Side-chain replacements in a nanobody designed against ribonuclease VapC

The target was the bacterial ribonuclease VapC. Its modelled binding site was a mostly helical surface with adjoining loops, where hydrophobic and charged side chains lay close together.

Target sequence: MKVFLDTNVLVSALATRGLCADLVRLVLTRHELIVAEVVLEELRRVLREKFDVSEEAVQKVEALLRGYTVVSAPEALPDLPLDANDRRVLAAAIAGDADVLVTGDRELLDLAGLVERPRILDPRGFWDLLHASEGSAEV

Starting nanobody sequence: QVQLQESGGGLVQAGGSLRLSCAASGNLSSILIMGWYRQAPGKEREFVAGIFDRKTFYADSVKGRFTISRDNAKNTVYLQMNSLKPEDTAVYYCAAAEGWIDPDYWGQGTQVTVSS

Modelled complex:
Amino acid sequence: MKVFLDTNVLVSALATRGLCADLVRLVLTRHELIVAEVVLEELRRVLREKFDVSEEAVQKVEALLRGYTVVSAPEALPDLPLDANDRRVLAAAIAGDADVLVTGDRELLDLAGLVERPRILDPRGFWDLLHASEGSAEV
Amino acid sequence: QVQLQESGGGLVQAGGSLRLSCAASGNLSSILIMGWYRQAPGKEREFVAGIFDRKTFYADSVKGRFTISRDNAKNTVYLQMNSLKPEDTAVYYCAAAEGWIDPDYWGQGTQVTVSS
């Protein structure tokens, strides 16, 4: 699948060890990561300012992520009830032909029934999707 | 526990090449990233190169000159260093990480000295 990861998912994956970290590992090894320039910019800021990650470590993580598909949001943004940043995120996911947009953002998740493609899922919903399609991973 | 052992350091003239090796042993099942760091005298340790799965990534200062690679059968990571400069003089550390940001395991280090 083509999987677009929003900033909050990437931050959780990189700064902690849990579900998001496992999802990022699966996406990077078994799927196709799509990430936007706007997401990379936001990721750098949050890691630096909120998590005190060194500039060197942020550059390392960005170097890794830029080895995958990076897209820019088109100038024509969807006319949806979203703030400007969320519109750019969704537009970038559409422009990148993502199958799934993974996000913790409630405003984006509230659109899941209105947006046909990409599917908009939270990290748990995406984890369940991956494991339902492969059979049970419950052991 | 993971143990890392570097080898291949030495003295080399500017413009020369050197290949470092890092043999990994122990329980590697939780290792996400293998990589190389370096520490010059009086400076903080800095990232050089990393490998995750089949993707390689580099610090800007070494990009195009250094190549990281991995032999999964031998659990060994290599750093091929070409076009060496005196500024590359440092102790080089192999590192292994269970997370994406900070390494969890370090080797003892191997000295690389580049003479002008």

All structures and binding changes were predicted by computer, and none was measured. Residues were numbered sequentially along each chain, without an antibody numbering scheme. Each mutant was made from, and compared with, the best design so far, called the incumbent.

For the glutamate 98 to leucine mutant, predicted binding stayed about the same. In CDR3, Glu98 had formed a salt bridge with target Arg17, which leucine only grazed. The bridge therefore seemed to contribute little, and the starting design remained the incumbent.

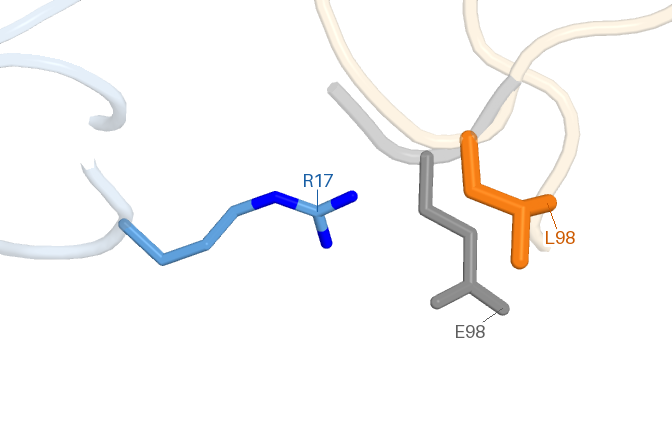
Glutamate 98 to leucine beside target Arg17, with the old side chain in gray, the new one in orange and the target in blue. Only one of the repeated predictions is pictured each time, with dashes for its possible hydrogen bonds; the text counts only contacts that most of the models share.

Changing aspartate 102 to glutamate enhanced predicted binding. This CDR3 residue had made no steady contact, and the longer side chain just reached target Lys60. Charge attraction may have helped, although so faint a contact explained little. Glu102 was carried forward.

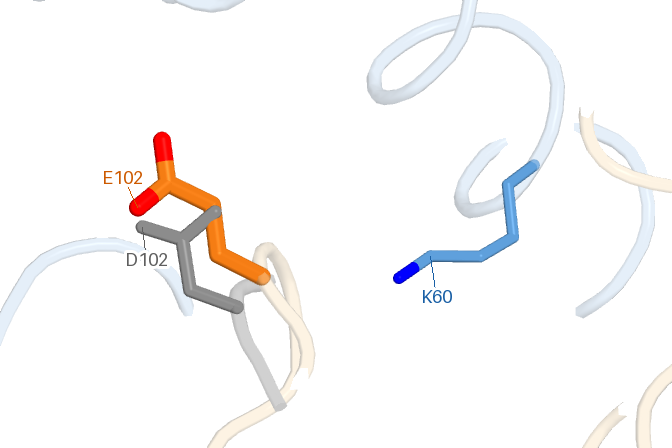
Aspartate 102 to glutamate, with target Lys60.

The model estimated that isoleucine 101 to aspartate greatly diminished binding. In CDR3, Ile101 had rested against target Leu14 and Val53 and made a backbone hydrogen bond to Lys60. The mutant could not be placed reliably, suggesting that this incumbent could not absorb the cost of a charge at that hydrophobic patch.

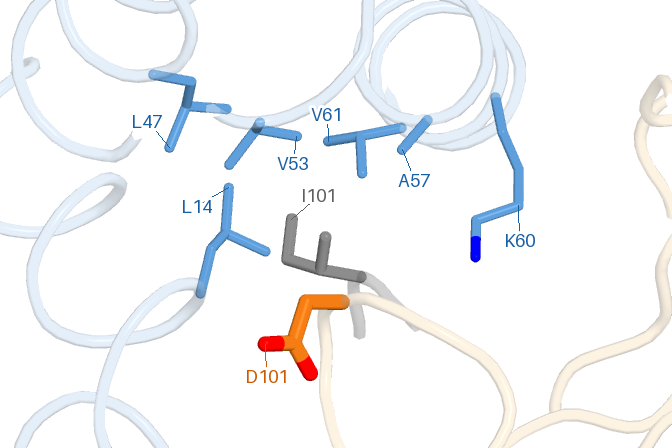
Isoleucine 101 to aspartate, laid onto the earlier pose, with target Leu14, Val53 and Lys60.

The mutant combining phenylalanine 52 to leucine with aspartate 53 to arginine registered far lower predicted affinity. In CDR2, Phe52 had covered target Leu28, Thr29 and Leu64, whereas leucine reached only Leu28. Arg53 still met target Thr29 but brought positive charge near target Arg30. Binder Trp100 and Ile101 also lost contact with target Arg25 and Val53, respectively. Reduced packing and repulsion could both have contributed.

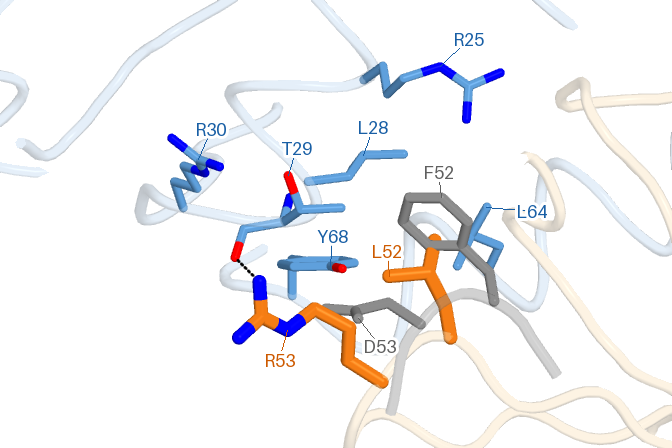
Phenylalanine 52 to leucine and aspartate 53 to arginine, with target Leu28, Thr29, Arg30 and Leu64.

With phenylalanine 52 to isoleucine introduced, modelled affinity fell. Isoleucine likewise retained only target Leu28, and binder Phe47, Phe57 and Trp100 lost their packing against target Glu56, Lys60 and Arg25, respectively. The broad aromatic ring appeared to help seat the surrounding interface.

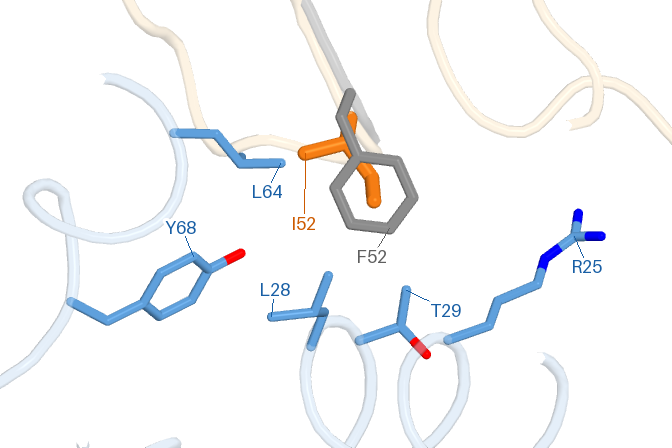
Phenylalanine 52 to isoleucine, with target Leu28, Thr29 and Leu64.

In the case of isoleucine 101 to tyrosine, predicted binding became far worse. No dependable pose emerged, possibly because the bulky, polar-tipped ring did not fit where isoleucine had met target Leu14 and Val53.

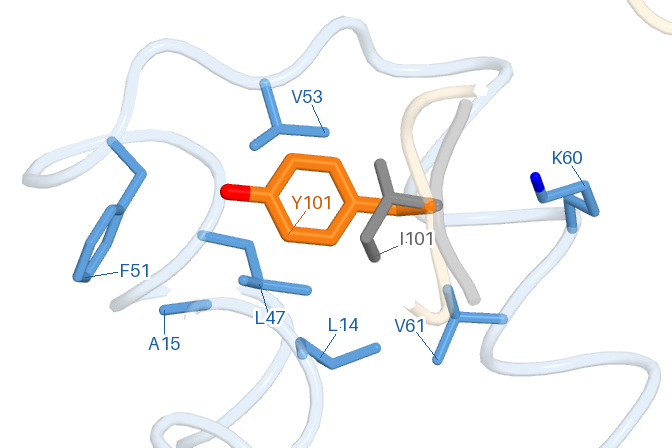
Isoleucine 101 to tyrosine, with target Leu14, Phe51 and Val53.

For the aspartate 53 to valine mutant, computed binding strength shrank. Asp53 had lain against target Thr29, which valine scarcely touched. A branched, nonpolar side chain may have been a poorer partner for this polar spot.

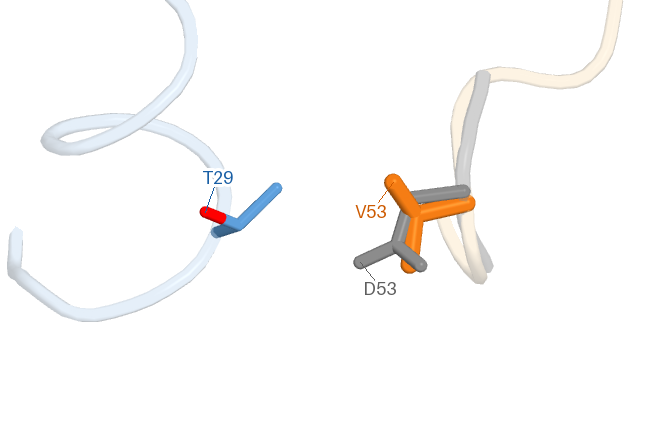
Aspartate 53 to valine, with target Thr29.

Changing aspartate 53 to tyrosine and tyrosine 58 to methionine, both in CDR2, diminished predicted binding. Tyr53 kept the contact with target Thr29, and Met58 brushed target Ala63 as tyrosine had. The contacts did not explain the decline.

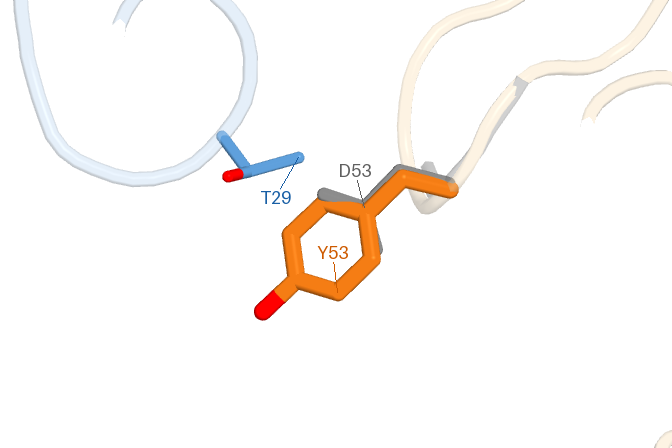
Aspartate 53 to tyrosine, with target Thr29.

The model estimated that phenylalanine 57 to aspartate, together with isoleucine 101 to tryptophan, weakened binding. In CDR2, Phe57 had lain across target Lys60, Ala63 and Leu64. The nanobody now took a different pose, with Asp57 hydrogen-bonded to target Thr16 and the Arg17 backbone. Trp101 bonded to the target backbone at Ala13 and Thr16 and pressed against Thr16, Arg17 and Ala21. These contacts apparently did not make up for the original ones.

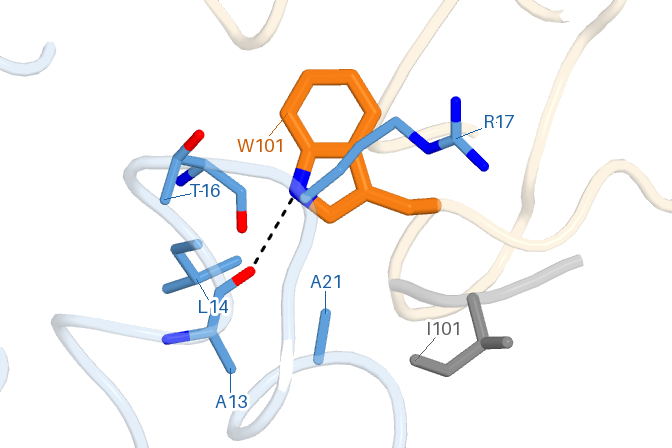
Isoleucine 101 to tryptophan, with the old binder laid onto the new pose beside target Ala13, Thr16, Arg17 and Ala21.

The mutant combining phenylalanine 57 to glutamine with tyrosine 58 to phenylalanine registered much lower predicted affinity. Its placement was uncertain. Losing the Phe57 ring seemed the likelier cause, since Tyr58 had hardly touched the target, but the effects were not separated.

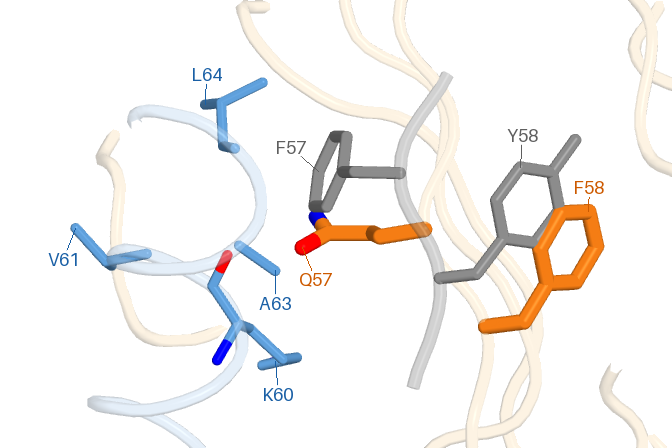
Phenylalanine 57 to glutamine and tyrosine 58 to phenylalanine, with target Lys60, Ala63 and Leu64.

With isoleucine 101 to asparagine introduced, modelled affinity fell sharply. The complex had no reliable pose, suggesting that in this background even an uncharged polar group was a poor substitute against target Leu14 and Val53.

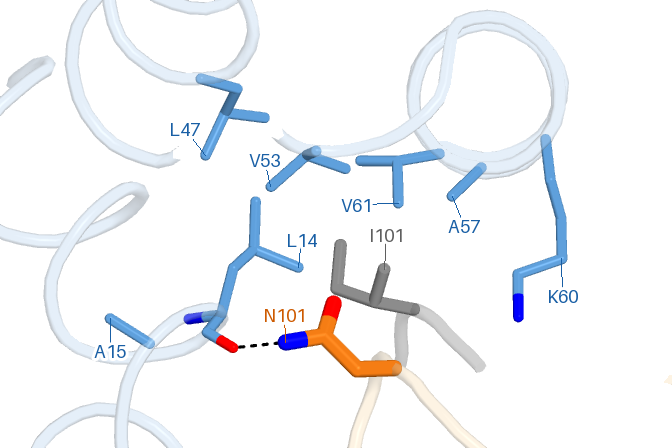
Isoleucine 101 to asparagine, with target Leu14, Val53 and Lys60.

As for phenylalanine 57 to arginine, predicted binding became far worse. The model could not position the mutant with confidence. Arginine probably sacrificed the ring's hydrophobic packing while bringing a like charge toward target Lys60.

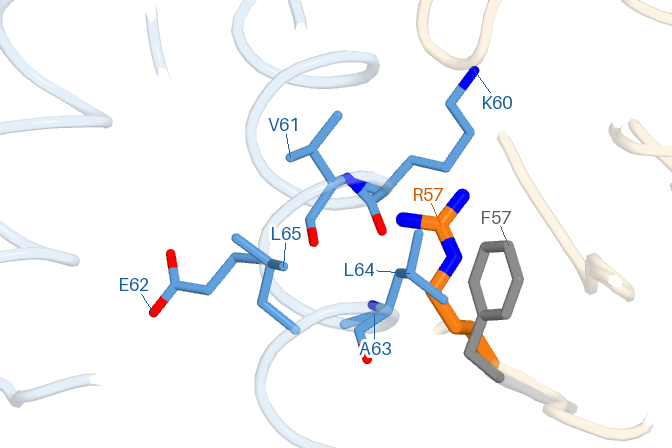
Phenylalanine 57 to arginine, laid onto the earlier pose, with target Lys60, Ala63 and Leu64.

For the leucine 32 to phenylalanine mutant, computed binding strength declined. Both side chains at this CDR1 position leaned on target Arg25, but binder Trp100 lost its own contact with that arginine. A new salt bridge between binder Asp104 and target Arg17 evidently did not compensate.

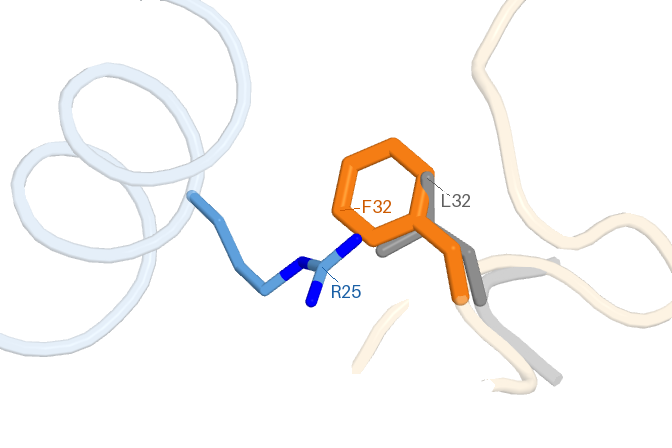
Leucine 32 to phenylalanine, with target Arg25.

Changing leucine 32 to isoleucine and lysine 55 to proline greatly diminished predicted binding. Leu32 had touched target Arg25, while Lys55 in CDR2 had lain against target Tyr68 and hydrogen-bonded to the Gly67 backbone. No trustworthy pose remained. Proline may have distorted CDR2, although neither replacement was tested alone.

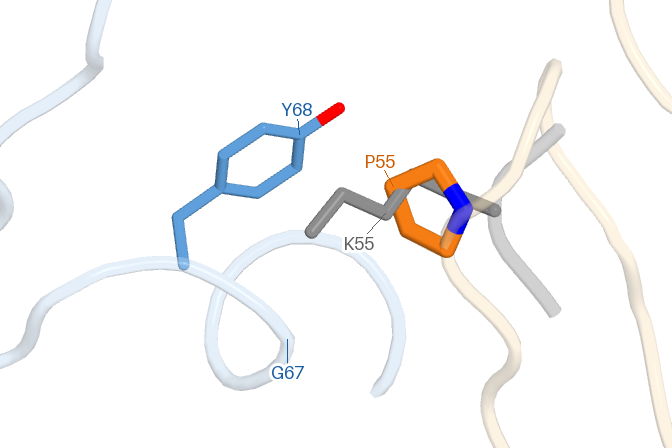
Lysine 55 to proline, with target Gly67 and Tyr68.

The model estimated that leucine 32 to tyrosine, with tyrosine 58 to leucine, reduced binding. Tyr32 kept target Arg25, reached Ala21 and hydrogen-bonded to Asp22, and binder Asp104 again paired with target Arg17. Leu58 lost the faint contact with target Ala63. The added contacts thus brought no net benefit, and the cause of the decline was unclear.

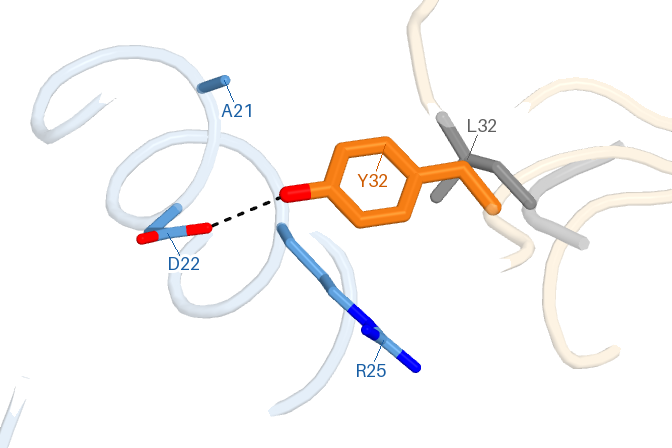
Leucine 32 to tyrosine, with target Ala21, Asp22 and Arg25.

The mutant combining alanine 97 to aspartate with isoleucine 101 to leucine registered far higher predicted affinity. In CDR3, Ala97 had made no steady contact, whereas Asp97 formed a salt bridge with target Lys60. Leu101 kept the contacts of isoleucine and extended them to target Ala15 and Leu47. Binder Ile33 now met target Lys60, and framework Arg45 formed a salt bridge with target Glu56 as framework Phe47 released it. Charge pairing and fuller hydrophobic packing may both have helped, and both replacements were carried forward.

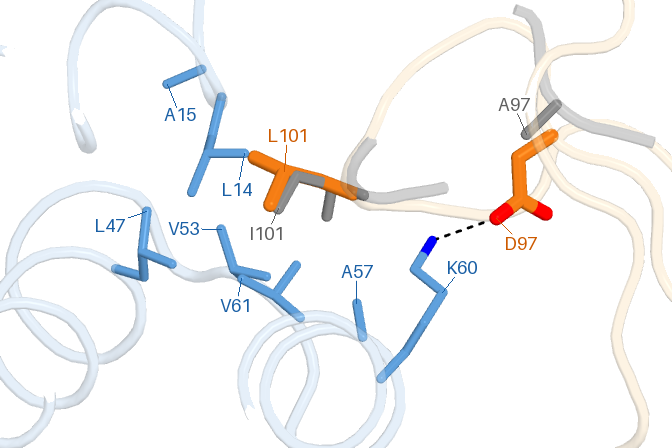
Alanine 97 to aspartate and isoleucine 101 to leucine, with target Leu14, Ala15, Leu47, Val53 and Lys60.

With leucine 101 to aspartate introduced, modelled affinity held about steady. Asp101 kept target Leu14 and the backbone hydrogen bond to Lys60 but lost Ala15, Leu47 and Val53. Binder Glu98 paired with target Arg17, binder Trp100 engaged target Ala21, and binder Glu102 no longer sat near the like charge of target Glu56. These shifts, or the support of Asp97, may explain why aspartate was now tolerated. The incumbent was retained.

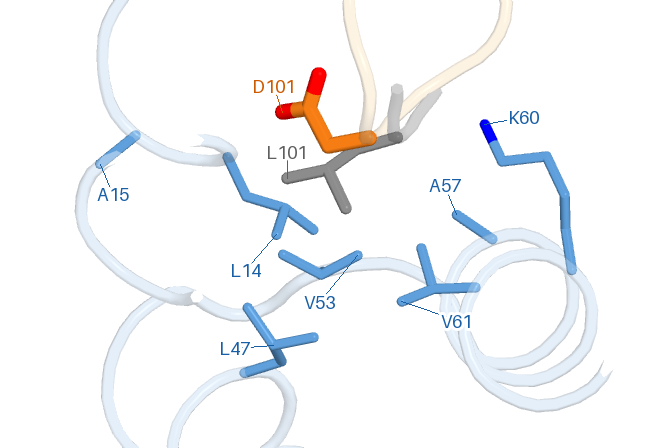
Leucine 101 to aspartate, with target Leu14, Ala15, Leu47, Val53 and Lys60.

The best design overall carried alanine 97 to aspartate, isoleucine 101 to leucine and aspartate 102 to glutamate. It had a confidently modelled interface and was predicted to bind far better than the starting nanobody.

Final sequence: QVQLQESGGGLVQAGGSLRLSCAASGNLSSILIMGWYRQAPGKEREFVAGIFDRKTFYADSVKGRFTISRDNAKNTVYLQMNSLKPEDTAVYYCAADEGWLEPDYWGQGTQVTVSS

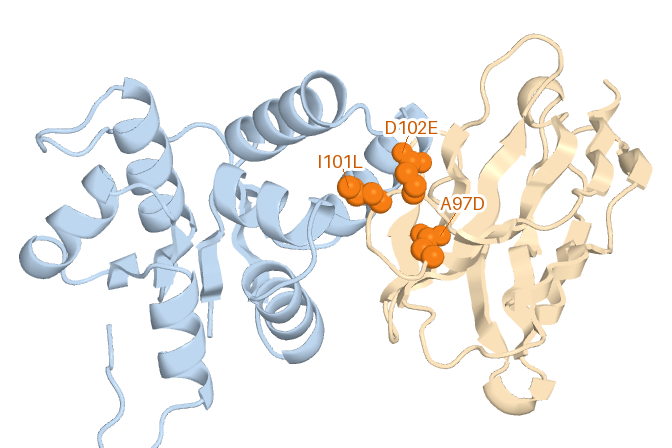
The final complex, with the target in pale blue, the binder in pale orange and the side chains that differ from the start as orange spheres.

Taken together, the predictions favored hydrophobic packing on the target helices, supported by complementary charges. They favored aromatic rings at binder positions 52 and 57, facing target Leu28, Ala63 and Leu64, and Leu101 against the target Leu14 patch in combination with Asp97 beside target Lys60. Glutamate was preferred to aspartate at binder position 102, and Leu32 and Asp53 were best left in place. Binder Trp100 packed broadly but was never varied. Replacements to avoid were aliphatic residues at 52, polar or charged residues at 57, aromatic residues at 32 or 101, and possibly proline at 55. A small polar residue at 101 was tolerated only in the design that already carried Asp97, and salt bridges to target Arg17 brought no evident predicted gain.